# Reading an antibody interface on a sigma subunit, one edit at a time

The target is the RNA polymerase sigma subunit from Paenibacillus, possibly one domain of it. Sigma subunits guide bacterial RNA polymerase to promoters. The binder is an antibody Fv, a heavy chain (HC) paired with a light chain (LC).

Target sequence: MENELQVLMNNYNCVENTFIHKLSEESFFDFPSFWDYYNSVRVVIKETIDKPLDREISRAISFTHAKILEHIIWEYSDNNLGQIKNFPFDKLHLIIERLSFLVDGYFQGYLIDESNFDEELQNPLFNENV

Starting binder, HC then LC: VH: EVQLQQPGPVLVKPGASVRMSCKASGYIFTRKNLNWVKQSHGKSLEWIGIIDPSFGYTKYNQKFKGKATLTVDTSSSTAYMELNSLTSEDSAVYYCTRNRGFGFDAVILHYWGQGTSVTVSS VL: DVVLTQTPLSLPVNIGDQASISCKSTKSLLKPYGQIFFDWYLQKPGQSPQLLIYLVSVRASGVPDRFSGSGSGTDFTLKISRVEAEDLGVYYCFQGQMPPTFGSGTKLEIK

Co-folded model of the target and the binder:
Amino acid sequence: MENELQVLMNNYNCVENTFIHKLSEESFFDFPSFWDYYNSVRVVIKETIDKPLDREISRAISFTHAKILEHIIWEYSDNNLGQIKNFPFDKLHLIIERLSFLVDGYFQGYLIDESNFDEELQNPLFNENV
Amino acid sequence: EVQLQQPGPVLVKPGASVRMSCKASGYIFTRKNLNWVKQSHGKSLEWIGIIDPSFGYTKYNQKFKGKATLTVDTSSSTAYMELNSLTSEDSAVYYCTRNRGFGFDAVILHYWGQGTSVTVSS
Amino acid sequence: DVVLTQTPLSLPVNIGDQASISCKSTKSLLKPYGQIFFDWYLQKPGQSPQLLIYLVSVRASGVPDRFSGSGSGTDFTLKISRVEAEDLGVYYCFQGQMPPTFGSGTKLEIK
Repeated sequence: MENELQVLMNNYNCVENTFIHKLSEESFFDFPSFWDYYNSVRVVIKETIDKPLDREISRAISFTHAKILEHIIWEYSDNNLGQIKNFPFDKLHLIIERLSFLVDGYFQGYLIDESNFDEELQNPLFNENV
Repeated sequence: EVQLQQPGPVLVKPGASVRMSCKASGYIFTRKNLNWVKQSHGKSLEWIGIIDPSFGYTKYNQKFKGKATLTVDTSSSTAYMELNSLTSEDSAVYYCTRNRGFGFDAVILHYWGQGTSVTVSS
Repeated sequence: DVVLTQTPLSLPVNIGDQASISCKSTKSLLKPYGQIFFDWYLQKPGQSPQLLIYLVSVRASGVPDRFSGSGSGTDFTLKISRVEAEDLGVYYCFQGQMPPTFGSGTKLEIK
């Protein structure tokens, strides 16, 4: 968990090579770092599922989620001056769905089995597993 | 490219006020917090305060409460700092600087303006 | 408020030397989950400060790997493995928790 918690906090702090840094500072939707973030938060949830909610982890997950949604919403703004490269318009609803279950799962104490998600957006960590 | 454009040197009289600008470009102004930093000649750097451009919320270094006022104009992507009741101790270079992360209670000063030199003389 | 004490205040070096700058905090900066808001800034002559190292040890974009940061709780170190001419200037340590505070600076200069 220590590495995965570091990935979460590095996204929150907008460290170079993180998903949120590429999204917010480089205007680029990078799938490899998206999955690194997503899968790291899955590990954080799994390892904290039976523990009281931690204010600092809760803040990092919630703010990072909100910032991702803000950038998504912005892509549909009439005044969007910082268009995001490689933006996944055709898979966006699947991305939003996963992120919604991720955040709810943290607060409620559950993880959705990756096999239950739509095959059009596959988590590369789980492609060869059920 | 993120840029913070600050005006050139200003000369002001004791007791006056000065308002200096920080025009942001290369990012969405309301998405990142801005800080102000004082550098006195021959002295180290001092953090003045932070402003959240989305809501206008501010925190100040206690030393600068009542001296400095931070505001924003989101329509022009510009932050402002006003210093009142100027004395020779206010002569310094003043930087605006933008956070790396999203925090309001902890900061990493990623991008810096070139600074505005303020000289208070009789 | 957190006070940061830098040593040395002046560090004369030859090009190619190793350099080491120390910064001590009056309070532990350790937070839960290991995040420490502690940075190093370099101010070259006539320029604004620039972020060099953040979160103790993370190099900012474009910073050469001859720069390294380390430390824990109260004791922090910046090392330069081989000083080059462009490294000259004043180095400031910084803690980013409210209220943020700077060290007094270390001038890296040629002997």

Every structure and every outcome below is computed; no experiment stands behind any of them. Numbering runs sequentially along each chain as shown, so it does not follow antibody schemes. Binder residues carry the prefix HC or LC, and residues without a prefix belong to the target.

## The site

The binder sits on a mostly helical surface that mixes greasy and charged residues. L5, M9, Y12, I20, F63 and W74 offer hydrophobic or aromatic surface. E16, E25, E56, E70 and E75 bring negative charge, while R59 and K67 bring positive charge.

In the starting model, HC I28 lies against W74, and HC R31 forms a salt bridge with E70. HC K32 and HC R98 both pair with E25. In CDR-H3, HC R100 reaches E16 and the backbone of C14, HC F102 covers I20 and K67, and HC D105 pairs with R59. On the light chain, LC Y33 touches L5, D54, E56 and I57, LC Q35 and LC F37 meet N13, and LC Y54 and LC S61 sit at V15 and E16.

Each design alters the template, meaning the best design so far.

## CDR-H1 at W74

The first design is HC I28L/LC K31N/LC F37H. HC I28 rests on W74, LC K31 touches nothing steadily, and LC F37 lies against N13. What is the net effect on binding when the template takes all three edits? A large net loss is predicted, so the template stands. The model cannot place any of the three new side chains with confidence, so the contacts do not explain the drop, and no single edit can be blamed.

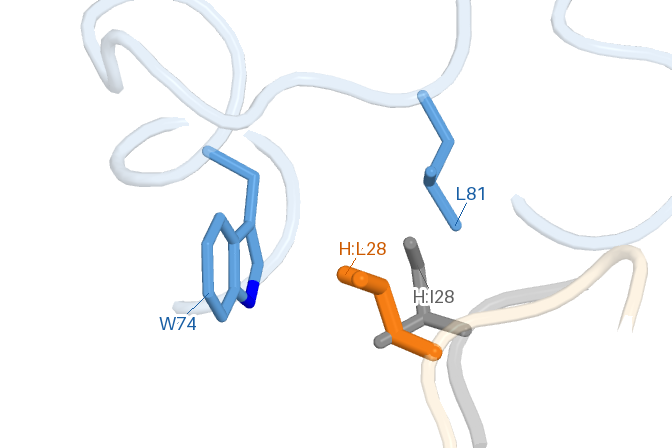
HC I28L beside target residues W74 and L81, with the old side chain in gray, the new one in orange and the target's residues in blue. In every panel, a dashed line is a polar contact in that particular model; the text counts only contacts that most of the models share.

Now take HC I28L alone, with the same isoleucine on W74 as the starting point. In which direction does it shift affinity for the target? Neither, by prediction; the two designs come out about level, and the template is kept. HC L28 still covers W74 and also reaches L81. Leucine and isoleucine are alike in size and greasiness, which probably explains the tie. This edit by itself therefore does not account for the previous loss.

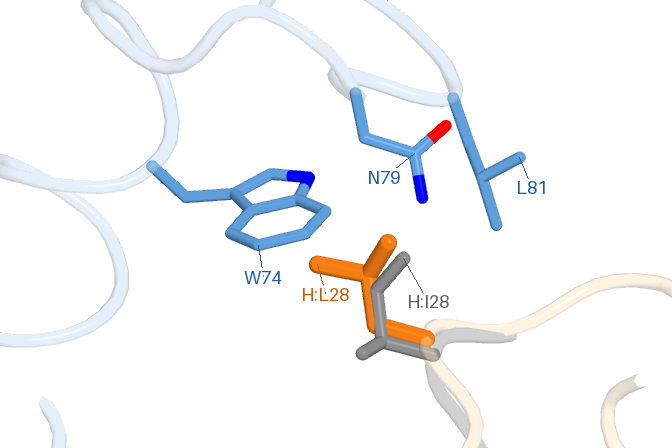
HC I28L on its own, shown with target residues W74, N79 and L81.

## CDR-H3 at C14 and F63

HC R100L removes a long, charged side chain that forms a salt bridge with E16 and hydrogen-bonds to the backbone of C14. Briefly, does that help or hurt binding? It is predicted to improve it, and this design becomes the template. HC L100 settles against C14. Nearby, HC R31 gives up its salt bridge with E70 and instead contacts and hydrogen-bonds to H71. A plausible reading is that a neutral, greasy side chain suits the spot beside C14 better than a charged one, even at the cost of a salt bridge.

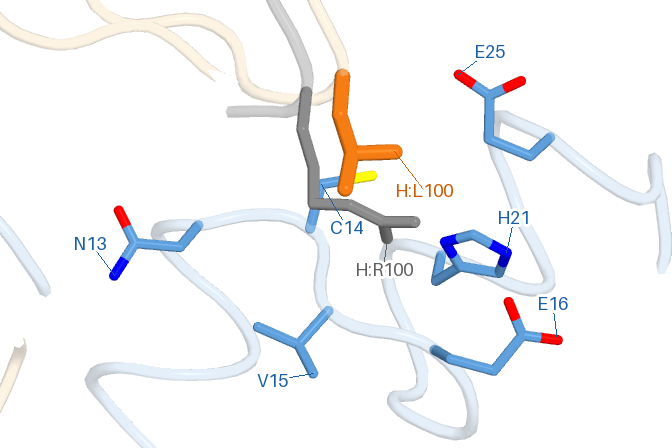
HC R100L near target residues N13, C14, V15, E16, H21 and E25.

The next design is HC F102I/LC G34F/LC F37L. In the new template HC F102 touches C14, I20, F63, K67 and H71; LC G34 touches nothing steadily, and LC F37 lies on N13. What is the net effect on binding? A net loss is expected, and the template stays. HC I102 keeps F63 and K67 and adds Y12 and T64, with a backbone-to-backbone hydrogen bond to Y12, but it leaves C14, I20 and H71. LC F34 finds E2, while LC L37 only grazes N13. Losing two aromatic rings may matter here, though the three edits cannot be separated.

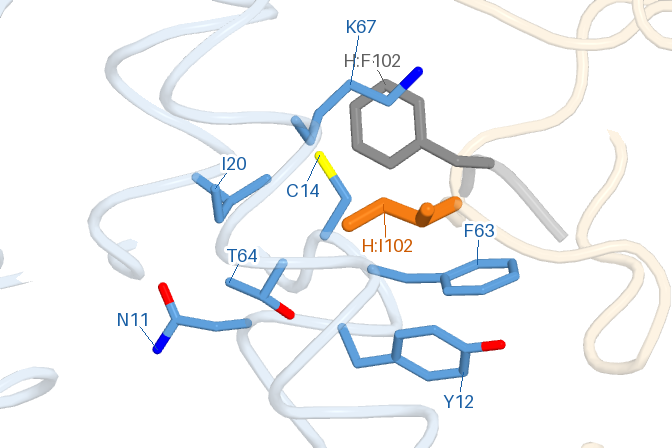
HC F102I with target residues N11, Y12, C14, I20, F63, T64 and K67.

## The light chain at L5, D54 and E16

Consider LC Y33P/LC Y54W/LC S61G. LC Y33 touches L5, M9, D54, E56 and I57 and hydrogen-bonds to D54. LC Y54 lies on V15 and hydrogen-bonds to the backbone of E16, which LC S61 just grazes. Which way does affinity move? Sharply downward, according to the prediction, and the template is unchanged. None of the new residues is placed confidently. Proline has neither the ring nor the hydroxyl of LC Y33, which may contribute, but the design cannot say how the loss divides among the edits.

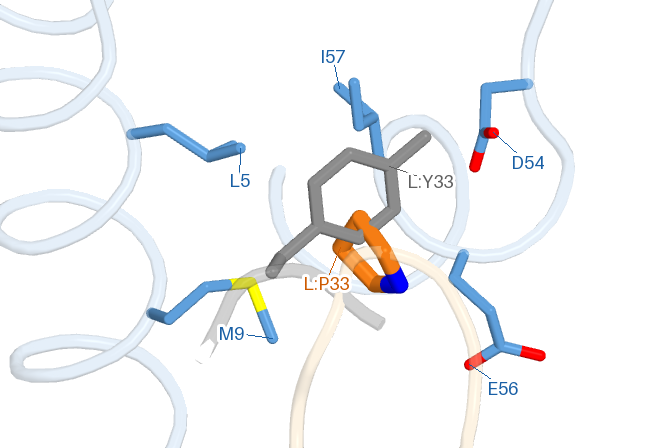
LC Y33P near target residues L5, M9, D54, E56 and I57.

## CDR-H3 with its neighbors

HC G101I/HC F102L/LC Q35L touches both chains. HC G101 brushes N13 and C14, HC F102 has its five contacts, and LC Q35 lies on M9 and hydrogen-bonds to N13. Briefly, what happens to binding? The design is predicted to impair it, so the template holds. HC I101 now sits against N13, and HC L102 retains I20, F63 and K67 but loses C14 and H71. LC L35 keeps M9 without the hydrogen bond to N13, which a leucine side chain cannot make. That lost bond may be part of the cost, despite new hydrogen bonds from HC K32 to S24 and HC D105 to Y12.

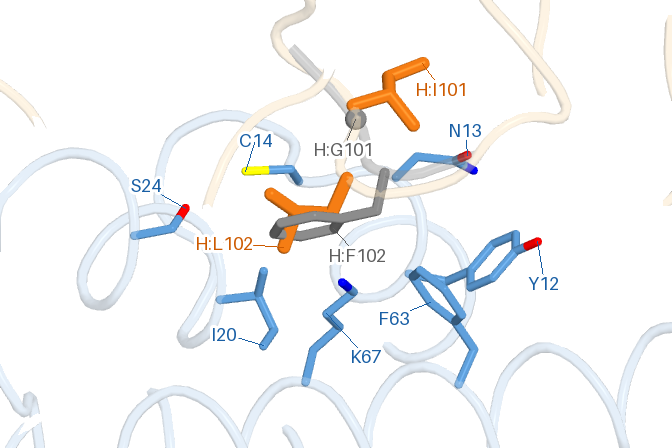
HC G101I and HC F102L with target residues Y12, N13, C14, I20, S24, F63 and K67.

HC R31Y/HC L100I/HC F102Q stays within the heavy chain. HC R31 contacts H71 and W74 and hydrogen-bonds to H71, HC L100 touches C14, and HC F102 is as before. What is the net effect of the three together? The model expects a net loss, and the template remains. HC Y31 hydrogen-bonds to the backbone of E70 but no longer meets W74. HC I100 still touches C14. HC Q102 hydrogen-bonds to the backbone of Y12 and contacts Y12, F63 and K67, leaving C14, I20 and H71. A polar side chain is probably a poor substitute for an aromatic one beside I20 and F63, though the other edits may share the effect.

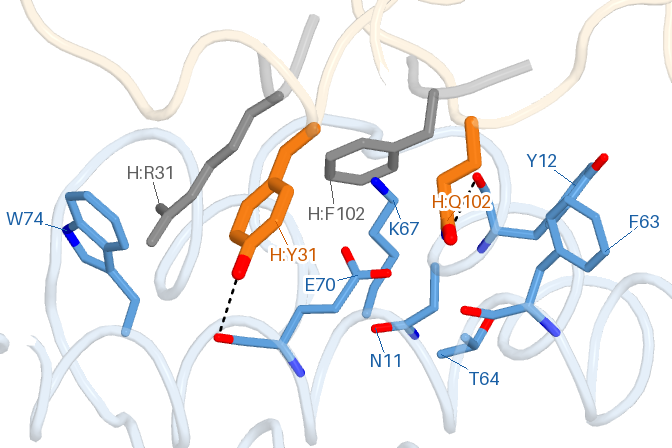
HC R31Y and HC F102Q with target residues N11, Y12, F63, T64, K67, E70 and W74.

## CDR-L1 and CDR-L2 at N13 and V15

LC F37N is a single edit, replacing the phenylalanine that lies against N13. In which direction does it shift affinity? Downward, by prediction, and the template is retained. LC N37 makes no lasting contact with the target. Asparagine is smaller and lacks the ring, which likely costs the contact with N13. HC R31 also loses its hydrogen bond to H71, while HC D105 gains one to Y12.

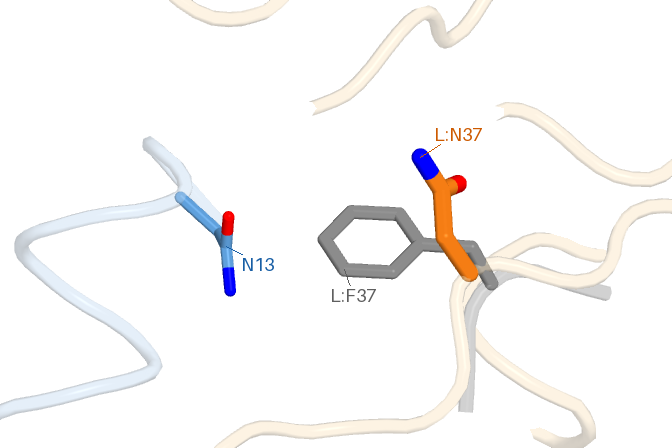
LC F37N beside target residue N13.

LC V58N is another single edit, at a valine that touches V15. Briefly, does binding change? No real effect is predicted, and the template stays. LC N58 only skims V15, and HC R31 swings from H71 back to its salt bridge with E70. The valine's contact seems to count for little, or the shift elsewhere offsets it.

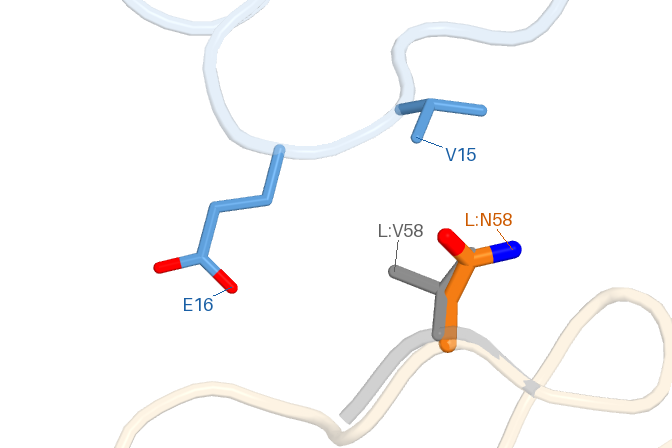
LC V58N near target residues V15 and E16.

## Both chains across the site

HC I28N/HC H110Q/LC S61D spreads its edits widely. HC I28 rests on W74 and L81, HC H110 brushes E25, and LC S61 grazes E16. What is the net effect on binding? A net loss is predicted, leaving the template in place. HC N28 keeps W74 but not L81, HC Q110 brushes E25 much as the histidine did, and HC L100 loses C14. LC D61 brings a negative charge close to the negative E16, and that repulsion is one likely contributor among the three edits.

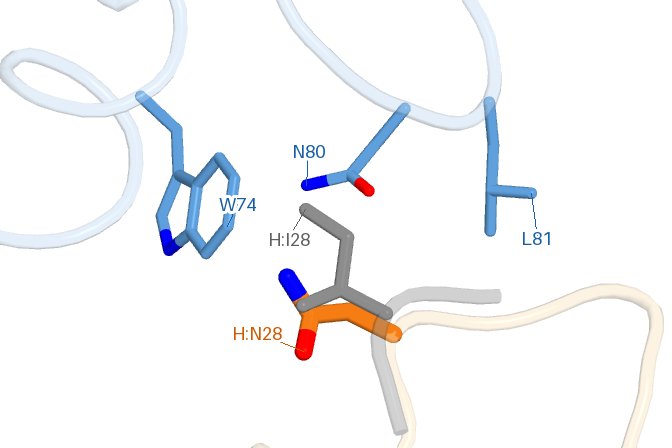
HC I28N with target residues W74, N80 and L81.

HC T30V/HC G103L/LC K31R alters three residues that have no steady contact with the target. Which way does affinity go? Upward, the model predicts, and this design becomes the template. HC V30 skims W74, HC L103 lies on Y12 and F63, and LC R31 forms a salt bridge with E56, although it also sits near the positive R59. New greasy contact at F63 and a new charge pair are both reasonable explanations, and the design does not separate them.

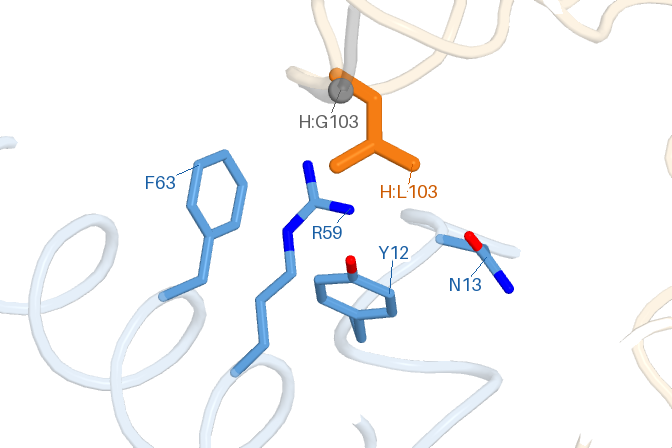
HC G103L with target residues Y12, N13, R59 and F63.

HC I28R/HC R31F/LC L30E follows. HC I28 now touches L81, HC R31 contacts H71 and W74 with a hydrogen bond to H71, and LC L30 touches nothing steadily. Briefly, is binding better or worse? Better, by prediction, and the template moves to this design. HC R28 lies on W74 and forms a salt bridge with E75, while HC F31 covers E70, H71 and W74. LC E30 still makes no steady contact. Opposite charges at E75 and an aromatic ring near W74 plausibly help, but the credit is shared.

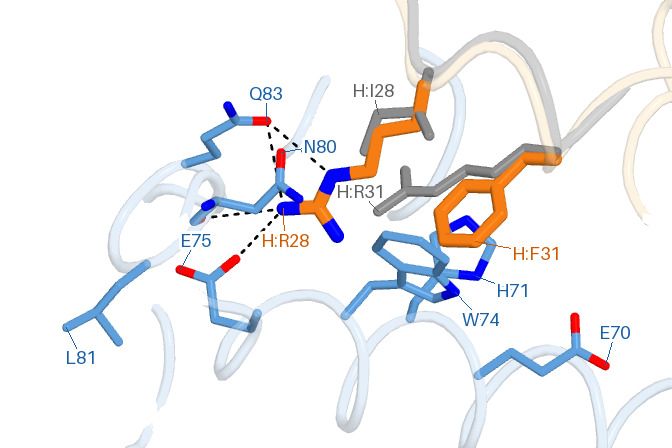
HC I28R and HC R31F with target residues E70, H71, W74, E75, N80, L81 and Q83.

With HC L100T/HC G101Y/LC Y54L, the old residues are a leucine now touching E25, a glycine brushing N13 and C14, and a tyrosine that lies on V15 and hydrogen-bonds to the backbone of E16. What is the net effect? A large net loss is expected, and the template is kept. HC T100 moves to C14, and HC Y101 contacts N13 and Y12, with a hydrogen bond to Y12. LC L54 only skims V15 and cannot replace the tyrosine's hydrogen bond, a likely part of the cost. The extra contacts of HC Y101 evidently do not make up for the whole.

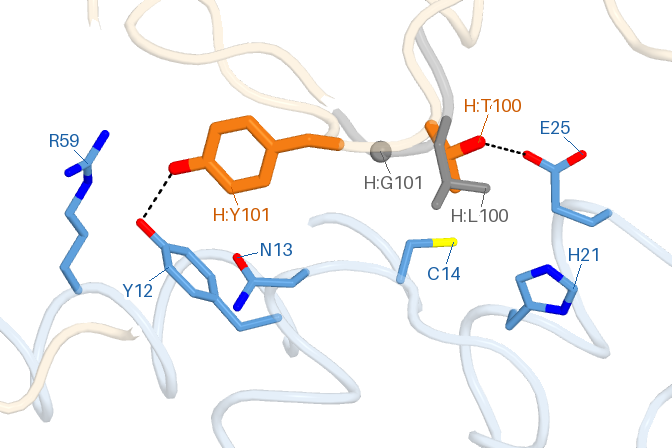
HC L100T and HC G101Y with target residues Y12, N13, C14, H21, E25 and R59.

HC R28Q/HC G101N/LC Y33N replaces the arginine on W74 and E75, the glycine near N13 and C14, and the tyrosine that spans L5, M9, D54, E56 and I57. In which direction does affinity shift? Strongly downward, by prediction, so the template stands. HC Q28 hydrogen-bonds to W74 but loses the salt bridge with E75. HC N101 touches N13. LC N33 holds only E56, and the loss of the tyrosine's broad contact is a likely factor, though not an isolated one.

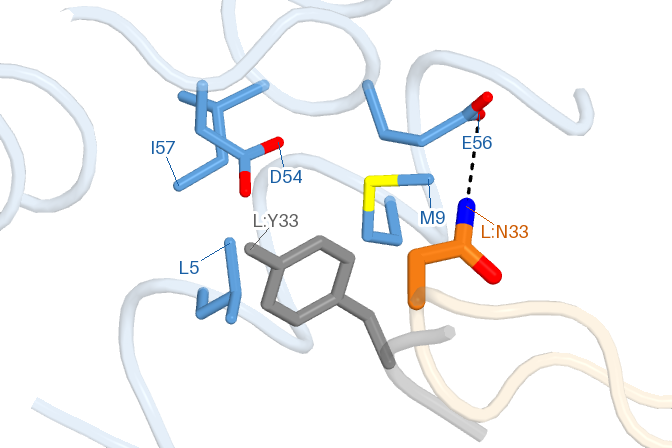
LC Y33N with target residues L5, M9, D54, E56 and I57.

## CDR-L2 and the rest of CDR-H3

LC A60L enlarges a residue that has no steady contact with the target. Briefly, does it matter for binding? No effect is predicted, and the template is unchanged. LC L60 just grazes E16, and HC L100 lets go of E25. Neither change appears to carry much weight.

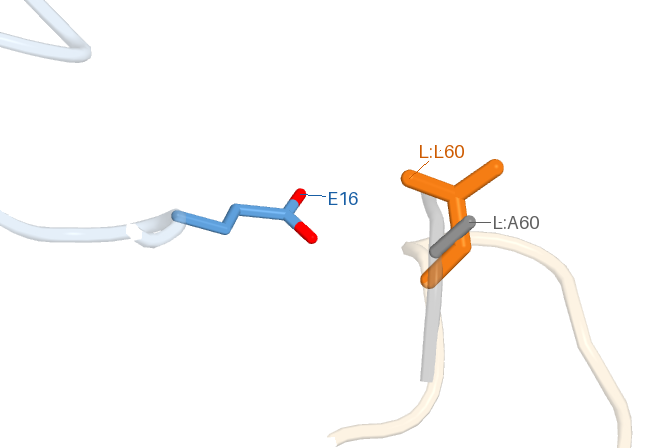
LC A60L near target residue E16.

HC N99T also edits a residue away from the target. What is the net effect on binding? None to speak of, the model suggests, and the template stays. The threonine makes no steady contact either, which fits the tie; LC P32 picks up a contact with E56.

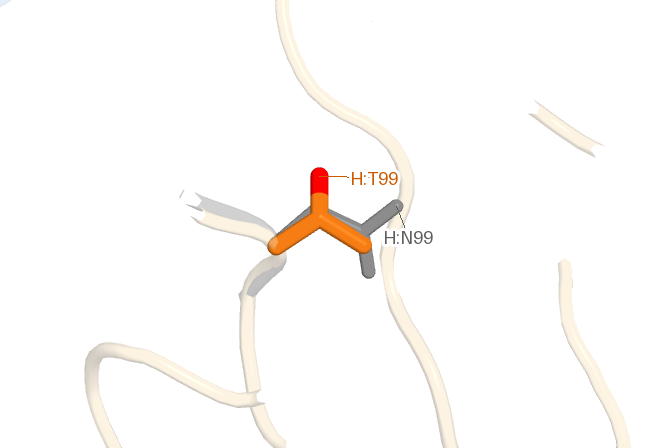
HC N99T, with no target residue close enough to be drawn.

HC D105F replaces the aspartate that forms a salt bridge with R59. Which way does affinity move? Downward, by prediction, and the template is kept. HC F105 finds no steady contact, and a neutral ring cannot restore the charge pair with R59. That loss is the likeliest reason, even though LC P32 again gains E56.

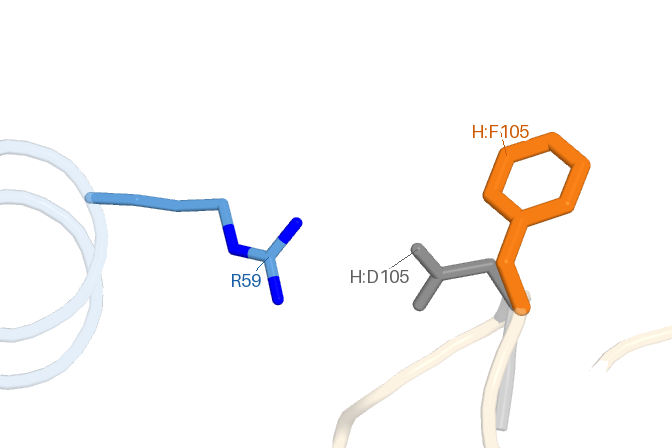
HC D105F beside target residue R59.

## The best design

The overall best is the design that introduced HC I28R/HC R31F/LC L30E, which also carries HC R100L and HC T30V/HC G103L/LC K31R. It is predicted to bind far better than the starting binder.

Best binder, HC then LC: VH: EVQLQQPGPVLVKPGASVRMSCKASGYRFVFKNLNWVKQSHGKSLEWIGIIDPSFGYTKYNQKFKGKATLTVDTSSSTAYMELNSLTSEDSAVYYCTRNLGFLFDAVILHYWGQGTSVTVSS VL: DVVLTQTPLSLPVNIGDQASISCKSTKSLERPYGQIFFDWYLQKPGQSPQLLIYLVSVRASGVPDRFSGSGSGTDFTLKISRVEAEDLGVYYCFQGQMPPTFGSGTKLEIK

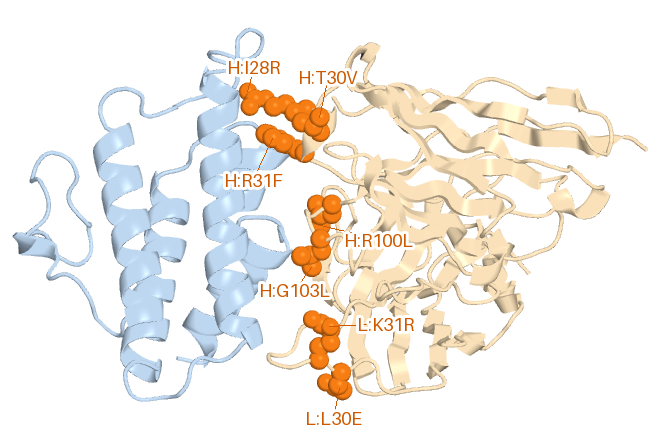
The whole final complex, with the target in pale blue, the binder in pale orange and the side chains that differ from the start as orange spheres.

## What this target wants from a binder

The predictions favor an aromatic side chain at HC 102, over C14, I20, F63 and K67. Isoleucine, leucine and glutamine there all came with losses, though always alongside other edits. Leucine at HC 100 is favored over arginine, a comparison made on its own. Leucine at HC 103, on Y12 and F63, belongs to a favorable group.

Around W74, the favored combination is arginine at HC 28, facing E75, with phenylalanine at HC 31. At HC 28, isoleucine and leucine are interchangeable, while asparagine and glutamine appeared only in losing groups. Negative charge at HC 105 should be kept for R59, since phenylalanine alone costs binding. HC K32 and HC R98 pair with E25 throughout, but no edit tested them.

On the light chain, phenylalanine at LC 37 is supported by a single edit. Tyrosine at LC 33 and LC 54 looks important, because every design that replaced either fell sharply, but never with that edit alone. Glutamine at LC 35 and arginine at LC 31, facing E56, are favored more tentatively.

What to avoid is polar or smaller side chains in the aromatic spots, and negative charge near E16. Replacing the glycine at HC 101 has no support either, as all three attempts sat in losing groups. LC 58, LC 60 and HC 99 tolerated the single edits tried, so they look like places where change matters little.